Q: The target is a PIN domain protein from Micrococcaceae.

Target sequence: MTRLLLDTHVFLWAVAEPKRLSSKARSSITKLENQIFVSPVTAYELSYKHRQGKLPFGAAIITSFGRQVAHLYASELAISSPHTLAAGQLDWDHKDPFDRMLAAQAMVEGLTLVTADENLQVFEPVATLW

Starting antibody Fv, numbered sequentially along each chain: VH: QVQLQQSDAELVKPGASVKISCKASGYTFKKYYIHWVKQKPEQGLEWIGYIRMENGTTKYNEKFKGKATLTADKSSSTAYMQLNSLTSEDSAVYFCKMNPVRYWGQGTTLTVSS VL: DIVMTQSQKFMSTSLGNRVSVTCKASQNIINALAWFQQKPGQSPKTLIYSASARHSGVPDRFTGSGSGTDFTLTINNVQSEDLAEYFCQQYYSSPYTFGGGTKLEIK

Predicted starting complex, target first:
């Protein structure tokens, strides 16, 4: 049993394009004994990119966000001040606030972050899967 | 199968400089860090600093600023540490590491003697 | 700087026993802690990262536990090849500091 946090791209692929997941990520996400978490950071990132015209799937995934989380048998992982304080203090030269928040939540909550992003994969305070 | 191959042991005189290399192979990611660590006999380990291989960004332990200079050749996957103005206190085994914790080089023994 | 303290410098045990090595951080490092094994004349080898994640090829008799400031490396069923020095390292905030080490003797 593994406790997984999905990054934003993995969430999108799990919902809309599962063949873009690696075989390891897909099998881990579909394994019923695993706990799957999705952060409100992902909701913010999707909503932000949609307003900027950068979201490839249009508004549907934003308006159905809660249903898509439920469809994956996932739980939302609420953001707390321990998460946000850790994100701001990470000794990491990667400045993307979405990645920093996801990394911090995974560290504080002891989760494995599912991600194809090499920036996250080489940031060793966070355990990653791909 | 990730390997960090360091340059050979060095025997040098006080006041000289030395450049130690660390060549990475077998690692599939393009974005990674090389860290450097000093170990003296019967003493603990000290972190010297890191270099990000992708772009050459460095960070130093304040204790080693001015003593150590970290550089990298991305095309050969090789990191370098230059140690300046050597004294007997610089005699140690120096390790490179890939990323903060995962893979260690074999070590390079530096002996500074008059 | 974050000070990492290993209060036991030496430990002695017998084959097959369980031994625990402790490490204390001077401030909260969440889970950014690694354990290394160093045998005489060799480079360190990573055992545990992220406080509890076992590095590949490490026997399952090595386990890490703890978070925040208090961390433990447990070696179950101690084997003769476990004769080594064990170090913790925090990698939460630079400078990335090490514990002073714990030398394990096997009778």
């Amino acid at each position: 049993m593994t406790r997984l946090l999905l990054d934003t791209h993995v969430f999108l692929w799990a919902v809309a394009e599962p063949k873009r997941l690696s075989s390891k990520a897909r099998s881990s996400i579909t394994k019923l004994e695993n706990q799957i978490f999705v952060s409100p950071v992902t909701a913010y990132e999707l909503s932000y990119k949609h307003r900027q015209g950068k979201l490839p799937f249009g508004a549907a995934i934003i308006t159905s966000f809660g249903r898509q989380v439920a469809h994956l048998y996932a739980s939302e992982l609420a953001i707390s001040s321990p998460h946000t304080l850790a994100a701001g203090q990470l000794d990491w030269d990667h400045k993307d606030p979405f990645d920093r928040m996801l990394a911090a939540q995974a560290m504080v909550e002891g989760l494995t972050l599912v991600t194809a992003d090499e920036n996250l994969q080489v940031f060793e305070p966070v355990a990653t899967l791909w | 199968q990730v390997q960090l191959q360091q340059s050979d042991a060095e025997l040098v005189k006080p006041g000289a400089s030395v450049k130690i290399s660390c060549k990475a192979s077998g690692y599939t990611f393009k974005k990674y860090y090389i860290h450097w660590v000093k170990q003296k006999p019967e003493q603990g380990l000290e972190w010297i600093g890191y270099i990000r291989m992708e772009n050459g960004t460095t960070k130093y332990n304040e204790k080693f600023k001015g003593k150590a200079t970290l550089t990298a050749d991305k095309s050969s996957s090789t990191a370098y540490m230059q140690l300046n103005s050597l004294t007997s206190e610089d005699s140690a085994v120096y390790f490179c590491k890939m990323n903060p914790v995962r893979y260690w080089g074999q070590g390079t023994t530096l002996t500074v003697s008059s | 700087d974050i000070v990492m303290t290993q209060s036991q410098k030496f430990m002695s045990t017998s084959l097959g026993n369980r031994v625990s090595v402790t490490c204390k951080a001077s401030q909260n490092i969440i889970n950014a802690l690694a354990w290394f094994q160093q045998k005489p004349g060799q480079s360190p080898k990573t055992l545990i990262y992220s406080a509890s994640a076992r590095h590949s090829g490490v026997p399952d008799r090595f386990t890490g536990s703890g978070s925040g400031t208090d961390f433990t490396l447990t070696i179950n069923n101690v084997q003769s090849e476990d004769l080594a020095e064990y170090f913790c390292q925090q990698y939460y905030s630079s400078p990335y500091t090490f514990g002073g080490g714990t030398k394990l003797e096997i009778k």

All structures and binding effects here are evaluated by computer, and none is measured.

Q: Does the VH K31E/VL S50I mutant enhance binding?

A: No, predicted binding is essentially unaltered. In CDR-H1, VH E31 keeps its hydrogen bond to target E118, probably because that bond uses the antibody backbone, and adds contact with N119. VL I50 fits more closely against target P125 and A127, while VL N31 loses contact with M107. The starting design remains the template.

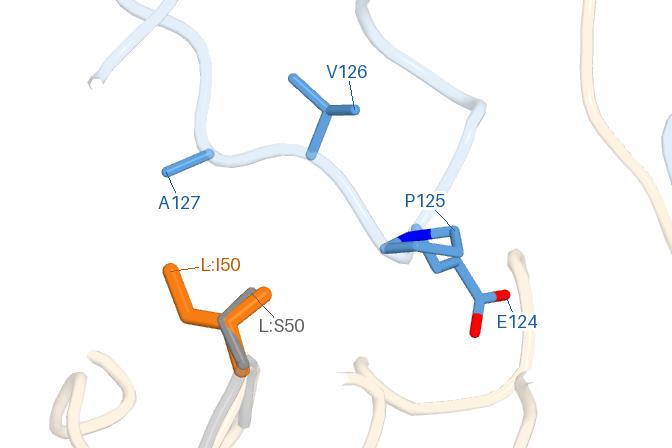
VL S50I near target E124, P125, V126 and A127, with the old side chain gray, the new one orange and the target's residues blue. In every panel, a dashed line is a polar contact in that particular model; the text follows the consensus of the predictions, so the two can differ.

Q: Summarise the binding consequence of VH R102K/VL N31L.

A: Reduced binding is predicted. In CDR-H3, VH R102 forms a salt bridge and a backbone hydrogen bond with target E124, whereas lysine merely rests against it. VL L31 only grazes target M107, which the asparagine contacts well. Either loss could be responsible, and neither mutation is kept.

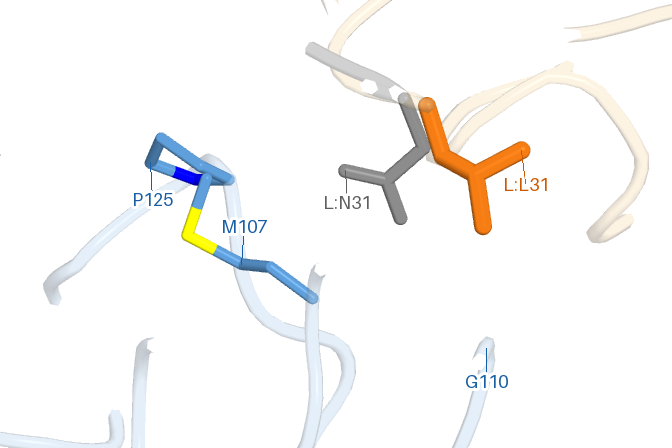
VL N31L beside target M107, G110 and P125.

Q: Is VH R52Y/K59N with VL N31L/Y96N worth pursuing?

A: No, it is predicted to bind far worse, and the complex cannot be modelled reliably. In the template, VH R52 and K59 of CDR-H2 pair with target D93 and D91, VL Y96 hydrogen-bonds to D91, and VL N31 touches M107. Removing positive charge opposite those aspartates is a plausible cause.

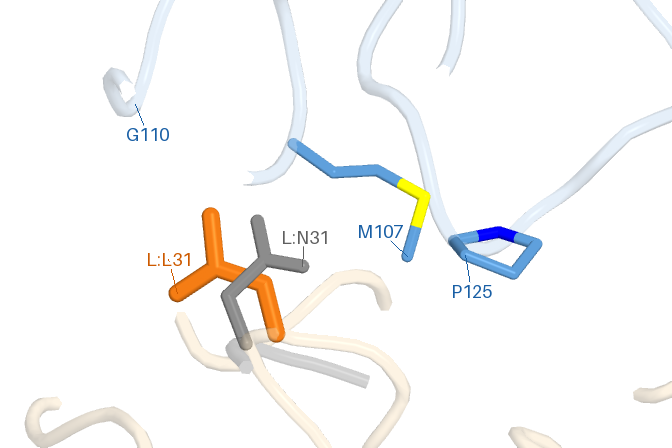
VL N31L with target M107, G110 and P125.

Q: Describe how VL Y92F/S93L binds compared with the template.

A: It is expected to bind much as the template does. In CDR-L3, VL F92 retains the contact with target M107, suggesting that the tyrosine hydroxyl is dispensable. VL L93 lies against target D91 more fully than serine does, but cannot complement its charge. The template stays.

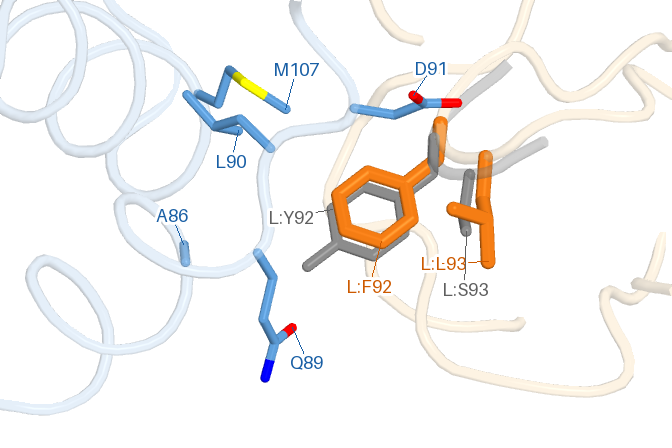
VL Y92F/S93L near target A86, Q89, L90, D91 and M107.

Q: Does VH K31L with VL I30L/S93Y/S94E enhance binding?

A: No, it greatly reduces predicted binding and leaves no trustworthy binding geometry. In the template, VH K31 meets target E118, VL I30 nestles against M107 and V108, and VL S93 and S94 face D91. Glutamate in place of the hydrogen-bonding S94 could repel that aspartate, although the other mutations may contribute.

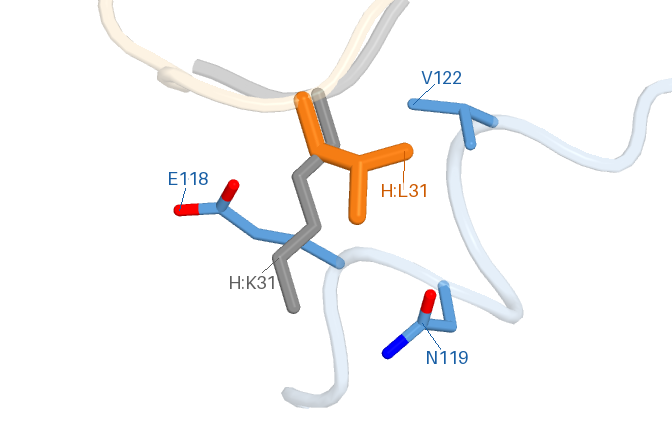
VH K31L near target E118, N119 and V122.

Q: What is the binding consequence of VH K30I/Y33R/R102K with VL A32R?

A: Sharply reduced binding is predicted, with the antibody's placement uncertain. The original VH K30, Y33 and R102 hydrogen-bond to target E118, D93 and E124, respectively, and the small VL A32 sits against P125. Arginine may crowd that last site. Evidently, adding positive charge does not by itself satisfy this acidic surface.

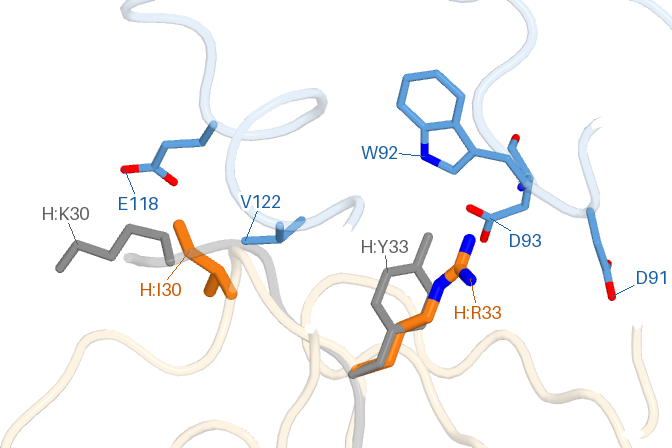
VH Y33R/K30I laid onto the template's pose, with target D91, W92, D93, E118 and V122.

Q: Is VH Y27V/N99W with VL N31D/Y92R worth pursuing?

A: No, modelled binding is far worse, and no dependable arrangement emerges. In the template, VH Y27 brushes target V122, VH N99 lies against E124, and VL N31 and Y92 contact M107. Tryptophan may be too bulky beside E124, but the mutations cannot be judged separately.

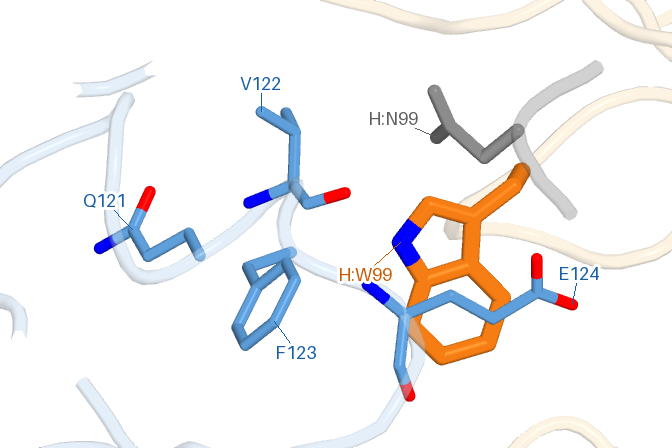
VH N99W near target Q121, V122, F123 and E124.

Q: How does VL A32V/Y91E bind compared with the template?

A: It is predicted to bind much more weakly, and its contacts are too uncertain to read. VL A32 and Y91 originally both touch target P125, and Y91 also touches E124. Glutamate there would bring like charges together, while valine may take up too much room against the proline.

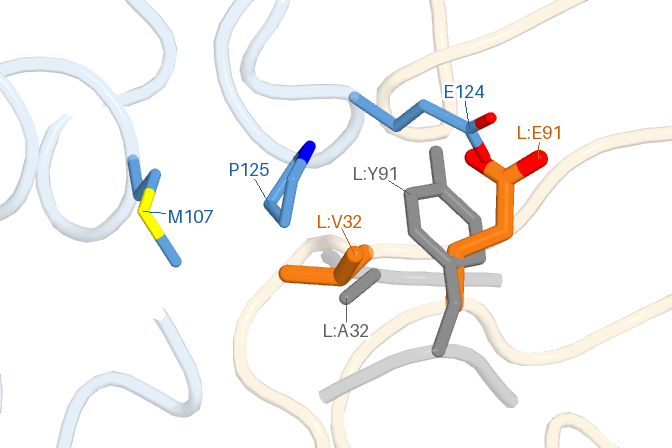
VL Y91E/A32V beside target M107, E124 and P125.

Q: Does VL Y92R/S93T enhance binding?

A: No, computed binding is about the same. VL R92 gives up target M107 for glancing contacts with A86, Q89 and D91, and VL T93 stays as marginal as the serine. Elsewhere, small changes may cancel: VH P100 gains contact with target Q121 and V122, while VL S94 loses its side-chain hydrogen bond to D91. The template is unchanged.

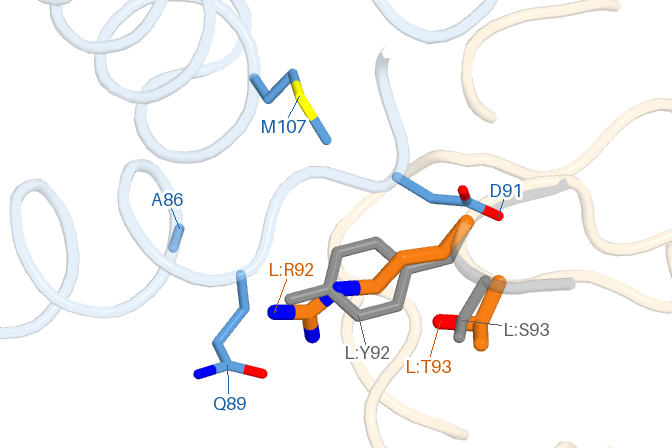
VL Y92R/S93T near target A86, Q89, D91 and M107.

Q: Summarise the binding consequence of VH F29L/R102Q.

A: Roughly unaltered binding is predicted. The smaller VH L29 hardly reaches target E118 and Q121, which phenylalanine contacts. VH Q102 loses the salt bridge to target E124 but still hydrogen-bonds to it, unlike the earlier lysine. That suggests hydrogen bonding may matter more than charge at this position. Neither mutation is carried forward.

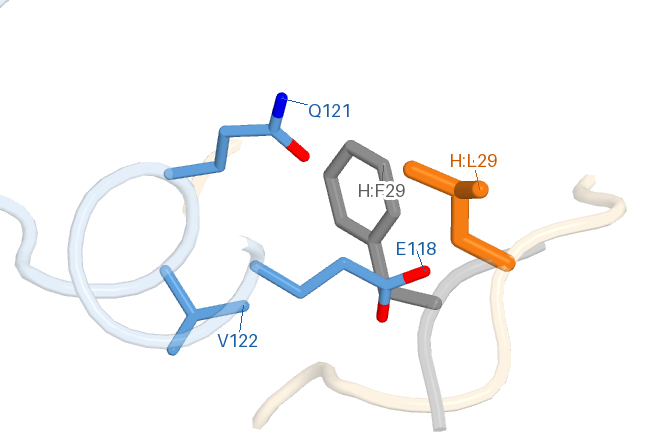
VH F29L beside target E118, Q121 and V122.

Q: Is VH T57W/V101H worth pursuing?

A: Yes, it is predicted to bind better and becomes the template. In CDR-H2, VH W57 leans on target D93, which threonine scarcely reaches. VH H101 loses valine's contacts with target E124, but its neighbours engage: VH K97 gains a salt bridge to E124, R102 bonds to that glutamate's backbone, and P100 meets V122. The benefit could come from the larger side chain, a resettled CDR-H3, or both.

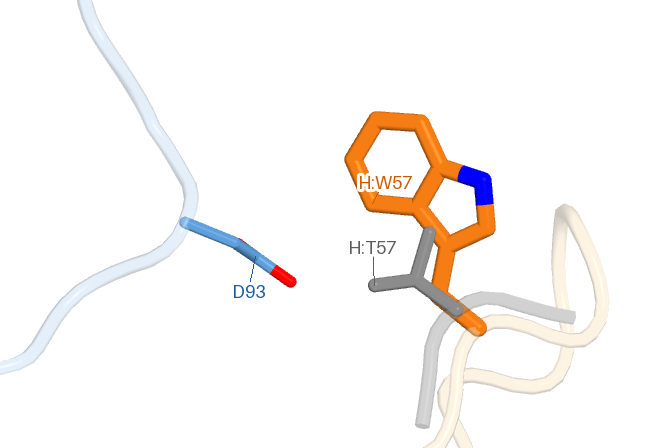
VH T57W next to target D93.

Q: Describe how VH Y32F/VL Y91L binds compared with the template.

A: It binds much more tightly in the predictions and is the new template. VH F32 skims target V122 just as tyrosine does, and VL L91 keeps contact with E124 while leaving P125. New hydrogen bonds appear elsewhere, from VH N99 to the target backbone at V122 and from VL N31 to the backbone at M107. Smaller side chains may let the loops seat better, though the mutated residues' own contacts do not explain the gain.

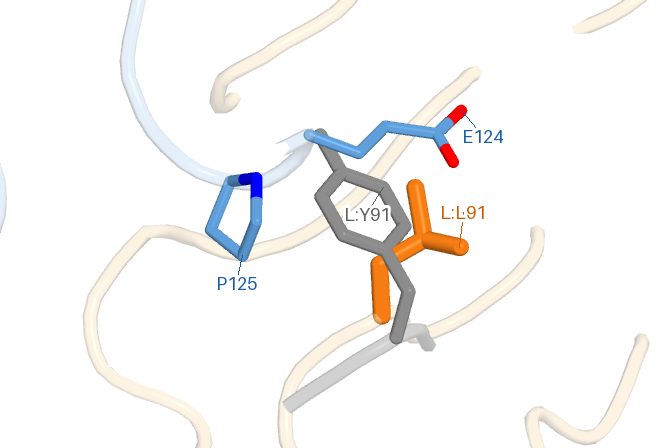
VL Y91L beside target E124 and P125.

Q: Does VH Y50F/N99K/P100R with VL Y92D enhance binding?

A: No, it reduces predicted binding. VH K99 trades the bond to target V122 for bonds to the backbone of F123, E124 and V126, and VH R100 leaves V122 to bond with T128. VH F50 and VL D92 shed faint contacts, with D92 still near acidic target D91. Meanwhile, VH K30 and K31 lose their backbone bonds to target E118, so the CDR-H3 gains may come at CDR-H1's expense. The template stays.

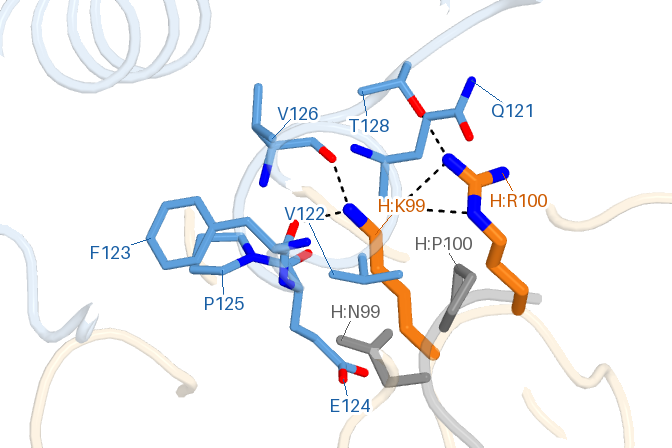
VH N99K/P100R along target Q121 to V126 and T128.

Q: What is the binding consequence of VH F29K/VL N31Q?

A: Reduced binding is expected, so both are dropped. VH K29 still touches target E118 but forms no salt bridge, and the backbone bonds from VH K30 and K31 to E118 again disappear. The longer VL Q31 bonds to the target backbone at P125 instead of M107. Either shift could be the cost.

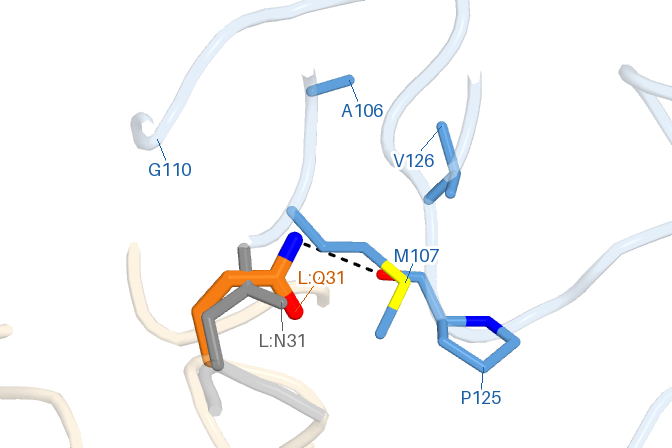
VL N31Q near target A106, M107, G110, P125 and V126.

Q: Is VH F32Y/R52K/W57K with VL Y96K worth pursuing?

A: Yes, it binds better in the predictions and becomes the template. VH K57 replaces tryptophan's contact with a salt bridge to target D93, and VL K96 turns a hydrogen bond to D91 into a salt bridge. VH K52 keeps the pairing with D93 but loses the bond to N119, and VH Y33 loses its bond to D93. The restored VH Y32 stays at the fringe of target V122. Better charge matching probably outweighs the losses, though no mutation is isolated.

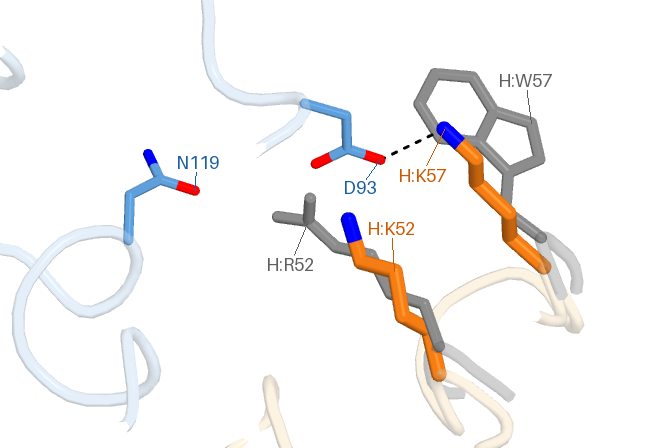
VH R52K/W57K near target D93 and N119.

Q: Describe how VH Y32H/VL L91V binds compared with the template.

A: It is predicted to bind about as well, and the template stays. VH H32 only skims target V122, like tyrosine. VL V91 keeps contact with target E124 and adds P125, while VH N99 switches its hydrogen bond from the V122 backbone to E124. Both mutations appear to be tolerated together.

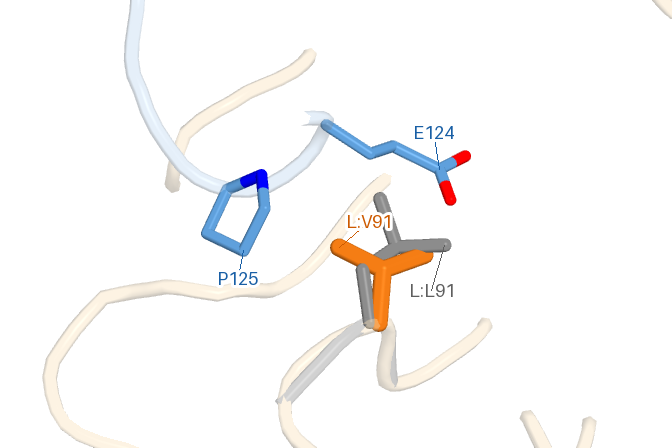
VL L91V beside target E124 and P125.

Q: Which design is best overall?

A: It is the current template, carrying VH R52K/T57K/V101H and VL Y91L/Y96K. It is predicted to bind far better than the start, with a confidently modelled interface.

Final sequences: VH: QVQLQQSDAELVKPGASVKISCKASGYTFKKYYIHWVKQKPEQGLEWIGYIKMENGKTKYNEKFKGKATLTADKSSSTAYMQLNSLTSEDSAVYFCKMNPHRYWGQGTTLTVSS VL: DIVMTQSQKFMSTSLGNRVSVTCKASQNIINALAWFQQKPGQSPKTLIYSASARHSGVPDRFTGSGSGTDFTLTINNVQSEDLAEYFCQQLYSSPKTFGGGTKLEIK

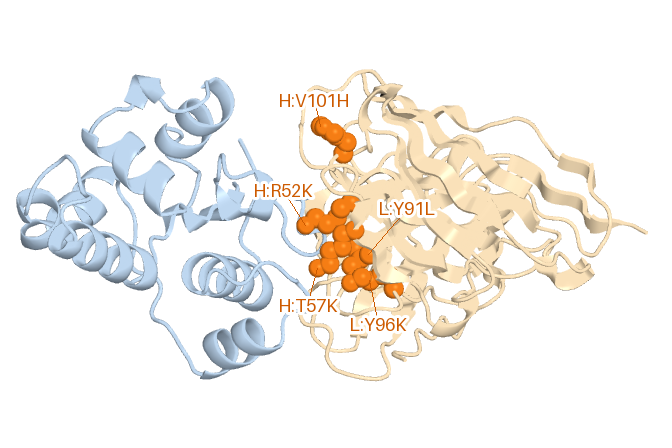
The final complex, with the target pale blue, the antibody pale orange and the side chains that differ from the start as orange spheres.

Q: What does this target want from a binder?

A: The predictions favor well-placed positive charges opposite its acidic loop residues: VH K52 and K57 at target D93, VH K59 and VL K96 at D91, and VH K97 at E124. They also favor hydrogen bonds from VL S94 to target D91 and from the CDR-H1 backbone to E118. The short polar VH N99 and VL N31 bond to the target backbone at V122 and M107, as do VH R102 at E124 and VL S50 at P125 and A127.

Nonpolar contacts complete the interface, with VL I30 against target M107 and V108, VL A32 against P125, and VH Y33 and P100 against V122. Leucine or valine suits VL position 91, beside target E124.

The predictions discourage acidic side chains at VL 91 or 94, removing the CDR-H2 positive charges, enlarging VL A32 or VH N99, replacing VL N31, and loosening CDR-H1's hold on target E118. Each of these cautions is inferred from mutations made in combination.